Editing a minibinder against a Rhodopseudomonas EF-hand protein

The target was an EF-hand domain-containing protein from Rhodopseudomonas.

Target sequence: MSMRARLAALTVVTILSTAAAAESPSLEHFLEQWDNDGDRAVTLAEIRQGREQRFFAFDTDANGYIDPQEYDRFDKVREAGIARFAPEDQDKIRQVAKGLTRAWNDTDGDGRVSRAEFLDGGETWLKALDKDGDGRVTIKDLS

Starting binder: MSKEEIVEKGTELLAKVIKEASPEAKKEYLEVIKEAEEEDLKEILEKVEEEIDFKDKALRNFAKTDYLAQVLVVNPDYGDEAEKILEKALE

Structure prediction before any mutation:
């Protein structure tokens, strides 16, 4: 196997990787985070499960609320994940992730987010993303 | 604590946190990792990966999210590096 053949193989892999990155990065990011069974559709049950896990993770003192300092850490983790994408994709990913923001979930405005508020925010988030009303978030909702 | 003790106890506690969602185990884990170095945290995650079936994508996403939150509690400026370490350990 000549060195030229190995270089051609690396070039093909690079081209294929570039073509794959041209698809919907906001959809792929959302699916990675929320699509637990890999069927490329995110249901309310999957949103609730993932939100329960995140609430537990960021309520580090286990007082039943994500307080402002804890939410700042959630914001930091979320933004770090977005920052790994190309700048031209970040705004769309951030727009899709709007349902994870403090403003979305602190519905009584007391500066902290209760477990009930955070879980209820998932239902409103799904409804906002599910533009055709079929109860799932798929590629057509996020493209 | 020795490095070996940190890794052994940290692995046990983190696995319990993920499997049981135990607030008590989480508080104990945070105490253990206050003495941990970055290499110890990576080893803990690698060992937990051996104990937990990461074919379950929901458990994998929970472990990633919970690890990052706990590292940020202990080391507020560590977030970007902790995310990189977690991704390597889970791939």
């Amino acid at each position: 196997m000549s060195m030229r053949a190995r270089l051609a193989a690396l070039t093909v892999v690079t081209i294929l990787s570039t073509a794959a990155a041209a698809e919907s990065p906001s959809l792929e990011h959302f699916l990675e985070q929320w699509d637990n069974d890999g069927d490329r559709a995110v249901t309310l049950a999957e949103i609730r499960q993932g939100r329960e896990q995140r609430f537990f993770a960021f309520d580090t003192d286990a007082n039943g609320y994500i307080d402002p300092q804890e939410y700042d850490r959630f914001d930091k983790v979320r933004e770090a994940g977005i920052a790994r994408f190309a700048p031209e994709d970040q705004d769309k990913i951030r727009q899709v992730a709007k349902g994870l923001t403090r403003a979305w979930n602190d519905t009584d405005g007391d500066g902290r987010v209760s477990r009930a508020e955070f879980l209820d925010g998932g239902e409103t988030w799904l409804k906002a993303l599910d533009k055709d009303g079929d109860g799932r978030v798929t590629i057509k909702d996020l493209s | 604590m020795s490095k070996e003790e940190i890794v052994e106890k940290g692995t046990e506690l983190l696995a319990k946190v993920i499997k049981e969602a135990s607030p008590e185990a989480k508080k104990e884990y945070l105490e253990v990792i206050k003495e941990a170095e970055e290499e110890d945290l990576k080893e803990i995650l690698e060992k937990v990966e051996e104990e937990i079936d990461f074919k379950d994508k929901a458990l994998r996403n929970f472990a990633k999210t919970d690890y990052l939150a706990q590292v940020l509690v202990v080391n507020p400026d560590y977030g970007d590096e902790a995310e990189k370490i977690l991704e390597k350990a889970l791939e």

All structures and binding outcomes described here were computed, and none was measured experimentally.

The first round applied p.Leu72Ala to the starting binder, the initial template, where Leu72 of helix 4 lay against target Arg73. The edit was predicted to strengthen binding and was carried forward. Alanine still touched Arg73, while binder Lys27 and Leu30 reached target Ala62 and Thr60, although binder Asp66 loosened from target Ala57. The shorter side chain may have let the proteins settle together differently.

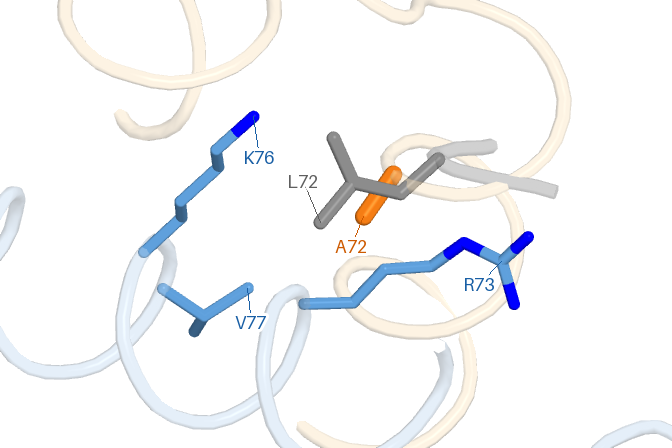
The p.Leu72Ala edit, with the old side chain gray, the new one orange, and target Arg73, Lys76 and Val77 blue. Here and below, any dashes link polar atoms that lie close in one sampled model; the text follows the consensus of the predictions, so the two can differ.

Next, p.Glu83Leu replaced a helix 5 glutamate that rested on target Arg84. Predicted affinity fell sharply, and the template stayed. The variant could not be placed reliably on the target, so the cause remained unclear.

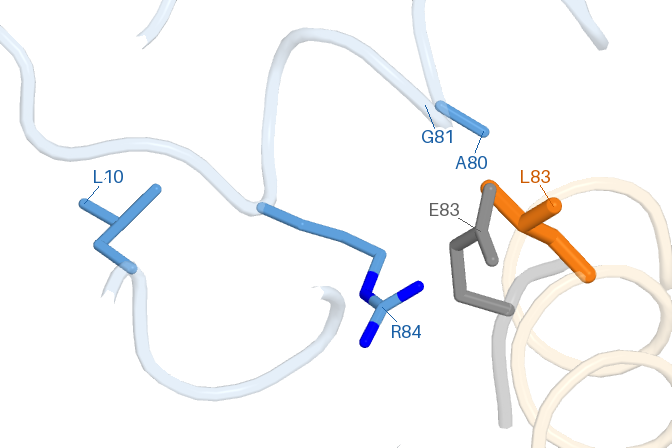
The p.Glu83Leu edit near target Ala80, Gly81 and Arg84.

In helix 4, p.Val73Ala shortened a side chain touching target Thr60 and Arg73. This was predicted to be highly damaging. No dependable complex emerged, suggesting that valine's branched hydrocarbon filled space that alanine could not.

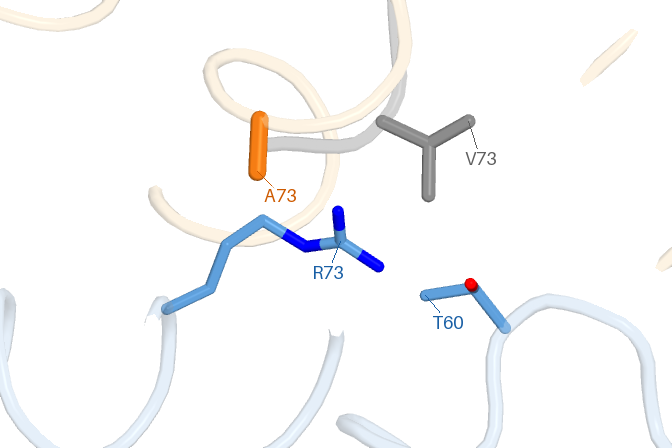
The p.Val73Ala edit beside target Thr60 and Arg73.

Binder Asn61, also in helix 4, hydrogen-bonded to the backbone of target Glu32 and was changed by p.Asn61Asp. The variant was expected to be a much weaker binder. Its position was uncertain, but aspartate lacks the amide hydrogen donor and would plausibly be repelled by this acidic stretch.

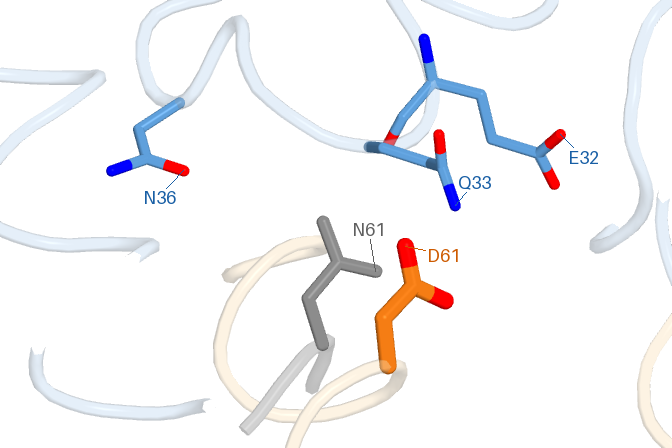
The p.Asn61Asp edit with target Glu32, Gln33 and Asn36.

The fifth round paired p.Lys57Arg with p.Tyr78Met. Lys57 of helix 4 hydrogen-bonded to the backbone of target Leu31, Glu32 and Asp35, while Tyr78 of helix 5 lay against target Lys76, Val77 and Ala80. The pair was predicted to be strongly deleterious and yielded no credible arrangement. Arginine's broad tip may have fitted the backbone site poorly, or the aromatic ring may have been missed.

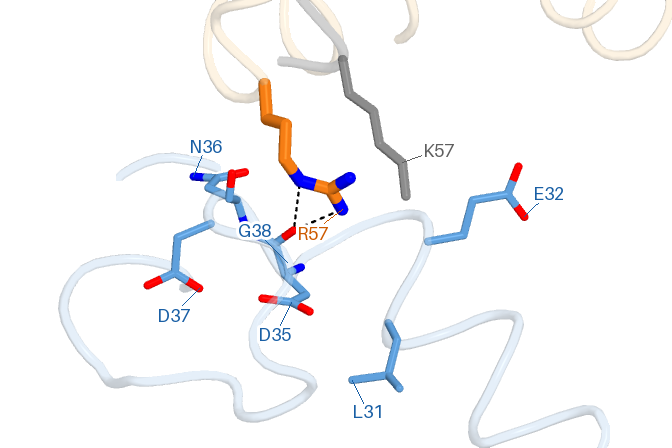
The p.Lys57Arg edit among target Leu31, Glu32, Asp35 and Asn36.

The edits p.Asn61Gln and p.Glu83Arg then altered the binder's contacts with the Glu32 backbone and Arg84 of the target. Together they were predicted to weaken binding greatly, and the binding mode was unresolved. Glutamine may have overshot the hydrogen bond, or arginine may have repelled Arg84.

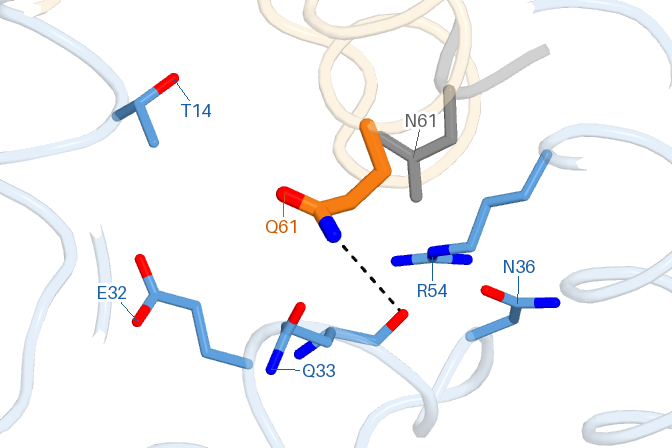
The p.Asn61Gln edit near target Glu32, Gln33 and Asn36.

Another round combined p.Lys26Tyr with p.Glu91Gln. Lys26 of helix 2 touched target Phe56 and hydrogen-bonded to its backbone, whereas the terminal Glu91 had no lasting partner. Predicted affinity dropped steeply, with no trustworthy placement. A bulky ring could have crowded Phe56, though neither edit was tested alone.

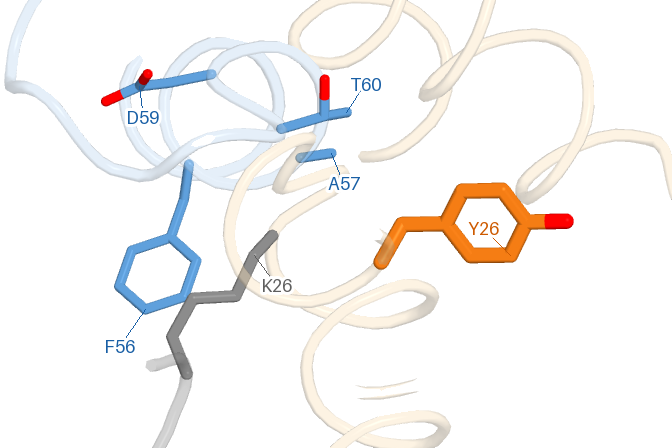
The p.Lys26Tyr edit overlaid on the template's pose, with target Phe56, Asp59 and Thr60.

Near the start of helix 4, p.Ala58Pro replaced an alanine that touched target Asn36 and hydrogen-bonded through its backbone to target Gln53. The edit was predicted to be advantageous and entered the template. Proline kept both interactions and also reached target Gln49. Its ring probably added contact surface and rigidity in a helix's first turn, where proline is readily accommodated.

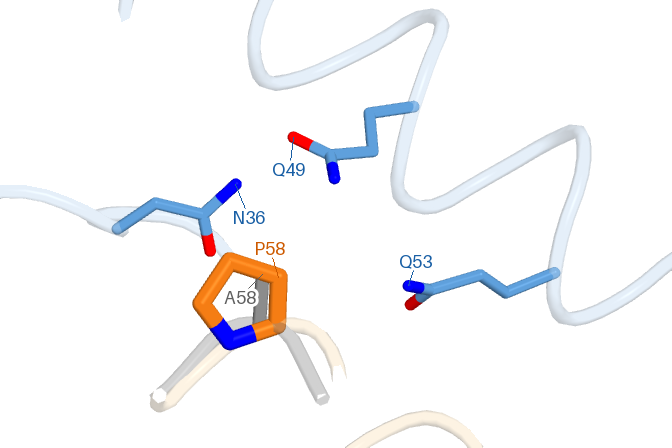
The p.Ala58Pro edit with target Asn36, Gln49 and Gln53.

The ninth round joined p.Pro76Glu to p.Glu83Leu, both in helix 5, where Pro76 grazed target Lys76 and Glu83 lay on target Arg84. A far weaker binder was expected. No reliable complex was obtained, and since p.Glu83Leu had already fared similarly alone, the effect of removing proline could not be judged.

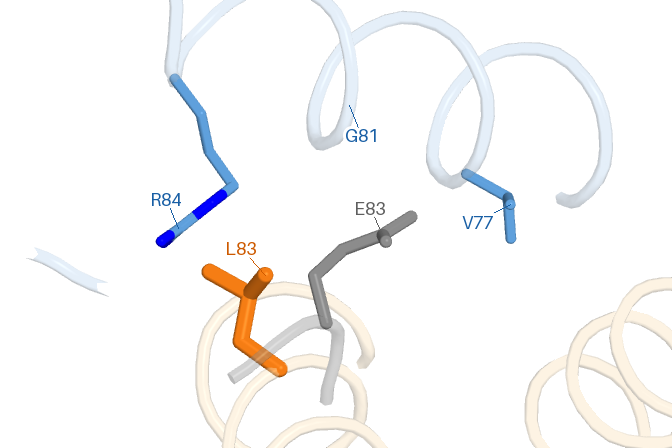
The p.Glu83Leu edit superposed on the template's pose, near target Val77, Gly81 and Arg84.

With p.Asp66Val, a helix 4 aspartate that only brushed target Ala57 became nonpolar. Predicted affinity rose, and the edit was kept. Valine settled against target Phe56, whose ring presumably suited hydrocarbon better than a carboxylate. Binder Arg60 also formed a salt bridge with target Glu32, while binder Pro58 lost touch with target Gln49.

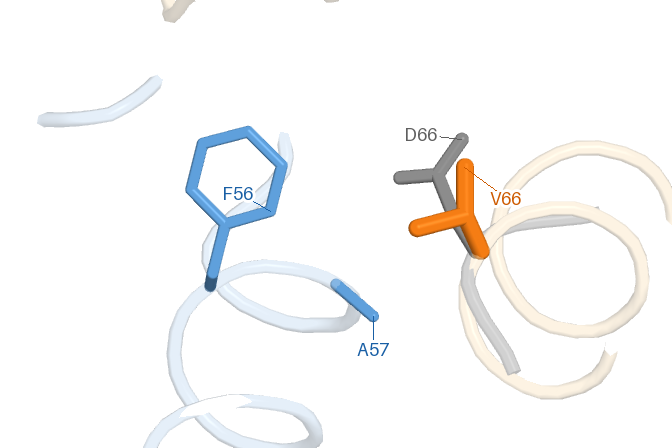
The p.Asp66Val edit beside target Phe56 and Ala57.

In the loop after helix 1, p.Ala21Val enlarged another residue touching target Phe56. This was predicted to be severely deleterious. The variant found no convincing position, perhaps because a branched side chain was too large for this turn or for the gap beside the ring.

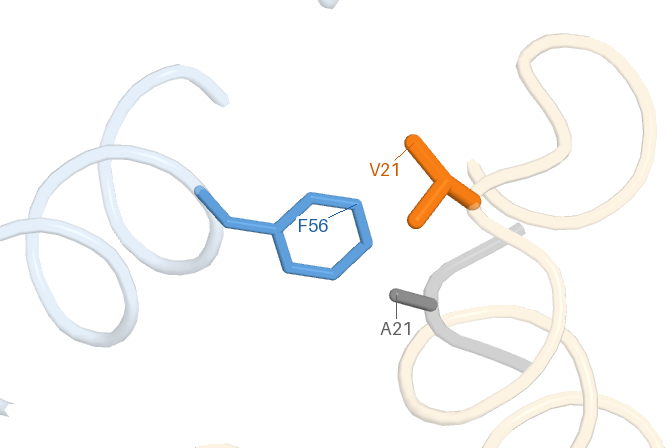
The p.Ala21Val edit laid onto the template's pose, with target Phe56.

The twelfth round made p.Lys26Asn and p.Ala89Ile. Lys26 then hydrogen-bonded to the backbone of target Phe56 and Asp59 and touched target Thr60, while Ala89 of helix 5 had no steady partner. The pair was predicted to be beneficial and became part of the template. Asn26 merely grazed target Phe56, as Ile89 did target Arg4. However, binder Lys27 hydrogen-bonded to the backbone of target Asp61, binder Leu30 met target Thr60, and binder Asp80 paired with target Arg84. The gain may have come from this rearrangement and could not be assigned to either edit.

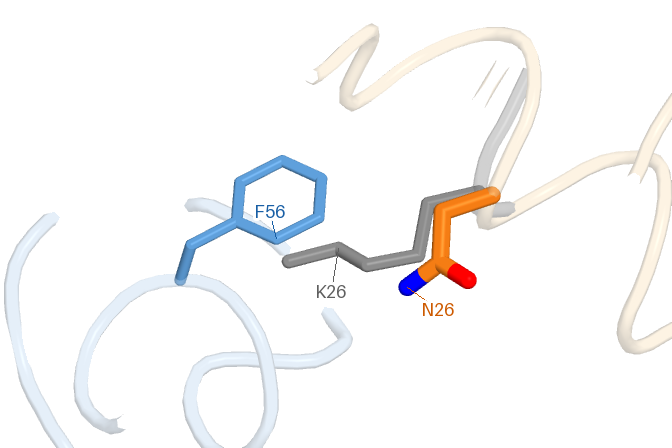
The p.Lys26Asn edit beside target Phe56, with the old binder laid onto the new pose.

Next came p.Ala69Gln and p.Glu87Ala. Ala69 of helix 4 sat against target Ala57 and Phe58, and Glu87 of helix 5 formed a salt bridge with target Arg84. The combination was predicted to weaken binding substantially. Gln69 kept the same neighbours, but the salt bridge vanished, as did the hydrogen bond from binder Lys57 to target Glu32. The lost charge pair, a larger polar group on a nonpolar patch, or both could have been responsible.

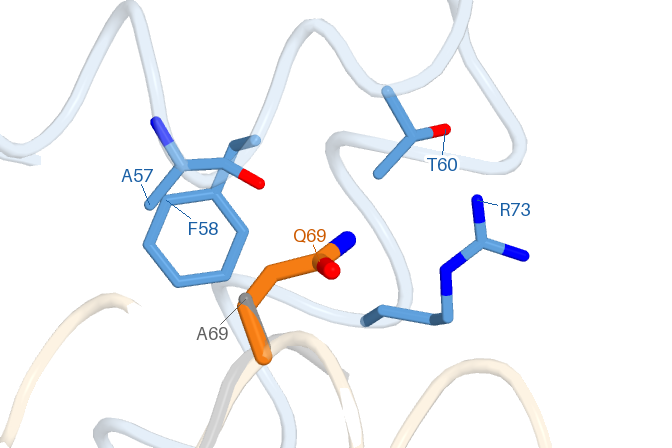
The p.Ala69Gln edit with target Ala57, Phe58, Thr60 and Arg73.

The edit p.Glu83Leu was then applied to the current template, in which Glu83 still rested on target Arg84. This time it was predicted to be neutral, and it was not adopted. The binder shifted, with leucine touching target Ala80 and Arg84. The need for glutamate thus seemed to depend on context; the intervening edits may have anchored the binder well enough to absorb its loss.

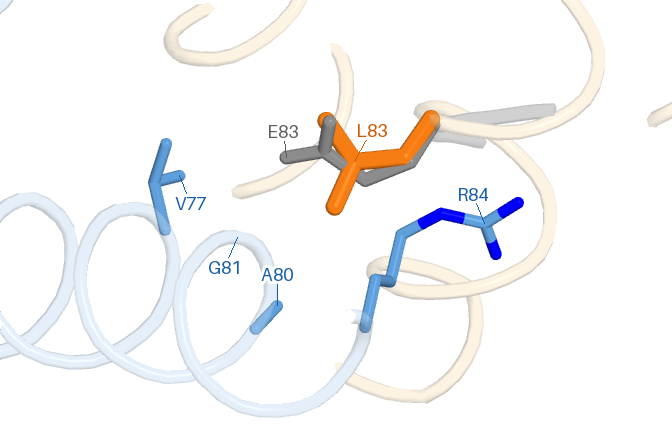
The p.Glu83Leu edit near target Val77, Ala80, Gly81 and Arg84.

Loop residue Ser22, which skimmed target Phe56, was changed by p.Ser22Asp. Predicted affinity was essentially unchanged, as was the template. Aspartate made equally faint contact, consistent with a position at the rim of the interface.

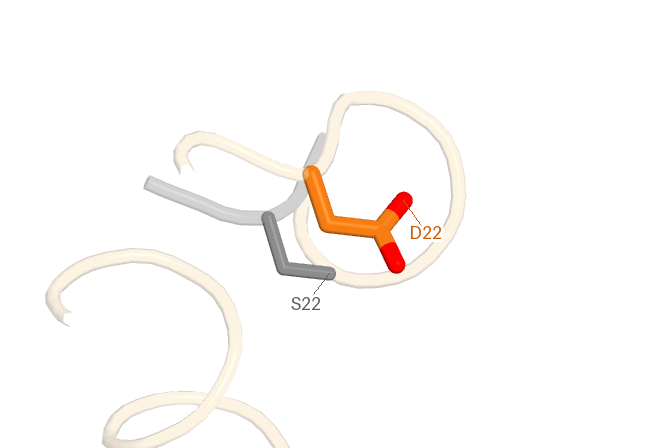
The p.Ser22Asp edit, with no target residue close enough to be drawn.

In helix 4, p.Leu68Met exchanged a side chain lying on target Val77. It was predicted to be tolerated without benefit and was set aside. Methionine, similarly sized and nonpolar, kept the contact and probably served the same purpose. The salt bridge to target Arg84 from binder Asp80 gave way to one from binder Glu83.

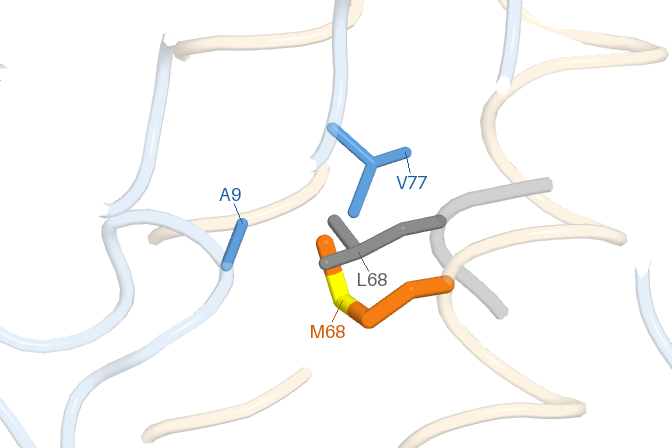
The p.Leu68Met edit with target Ala9 and Val77.

The seventeenth round combined p.Gln70Ala in helix 4 with p.Gly79Leu in helix 5, where neither original residue consistently touched the target. The variant was expected to be a stronger binder and replaced the template. Ala70 stayed out of contact, but Leu79 lay against target Lys76 and Val77. Binder Asn61 gained a hydrogen bond to the backbone of target Gln33. Conversely, binder Pro76 lost its hydrogen bond to target Lys76, and target Arg84 lost binder Asp80 and acquired the like-charged binder Lys84 as a neighbour. Added nonpolar contact plausibly outweighed these costs, although both edits also favor helix formation and neither was isolated.

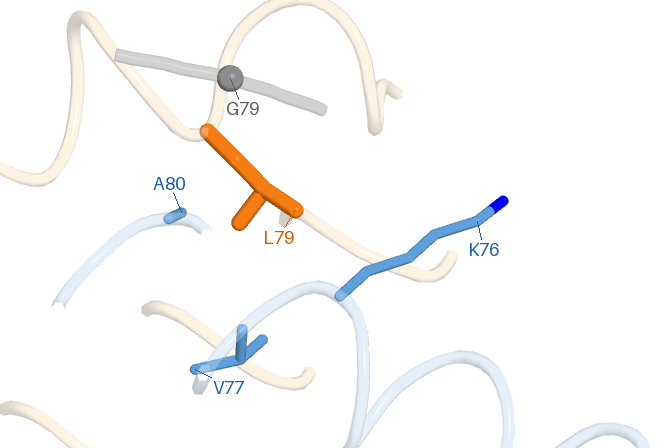
The p.Gly79Leu edit beside target Lys76, Val77 and Ala80.

This design was the best overall and was predicted, with a confidently modelled interface, to bind far more strongly than the start. It carried p.Lys26Asn, p.Ala58Pro, p.Asp66Val, p.Gln70Ala, p.Leu72Ala, p.Gly79Leu and p.Ala89Ile.

Final binder: MSKEEIVEKGTELLAKVIKEASPEANKEYLEVIKEAEEEDLKEILEKVEEEIDFKDKPLRNFAKTVYLAAVAVVNPDYLDEAEKILEKILE

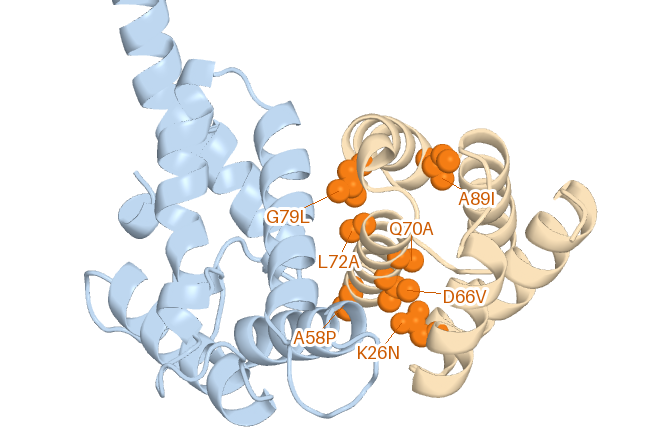
The final complex, with the target pale blue, the binder pale orange and the changed side chains as orange spheres.

Overall, the predictions favored closely fitted nonpolar side chains at the centre of the interface. Binder Val17, Pro23, Phe62 and Val66 gathered around target Phe56, Ala69 covered target Ala57 and Phe58, and Ala72 with Val73 met target Arg73. Target Val77 accepted leucine or methionine at binder position 68, with Leu79 alongside. At one flank, the predictions favored Lys57 and the short amide of Asn61 for bonding to the target backbone between Leu31 and Asp35, supported by Pro58 and Arg60. At the other, they favored acidic partners for target Arg84, notably Glu87, while the need for Glu83 varied with the template. They argued against valine at binder position 21, alanine at 73 and aspartate at 61. Less certainly, since these were tested only in pairs, they discouraged Tyr26, Arg57, Gln61, Gln69, Met78, Arg83 and Ala87 in the binder.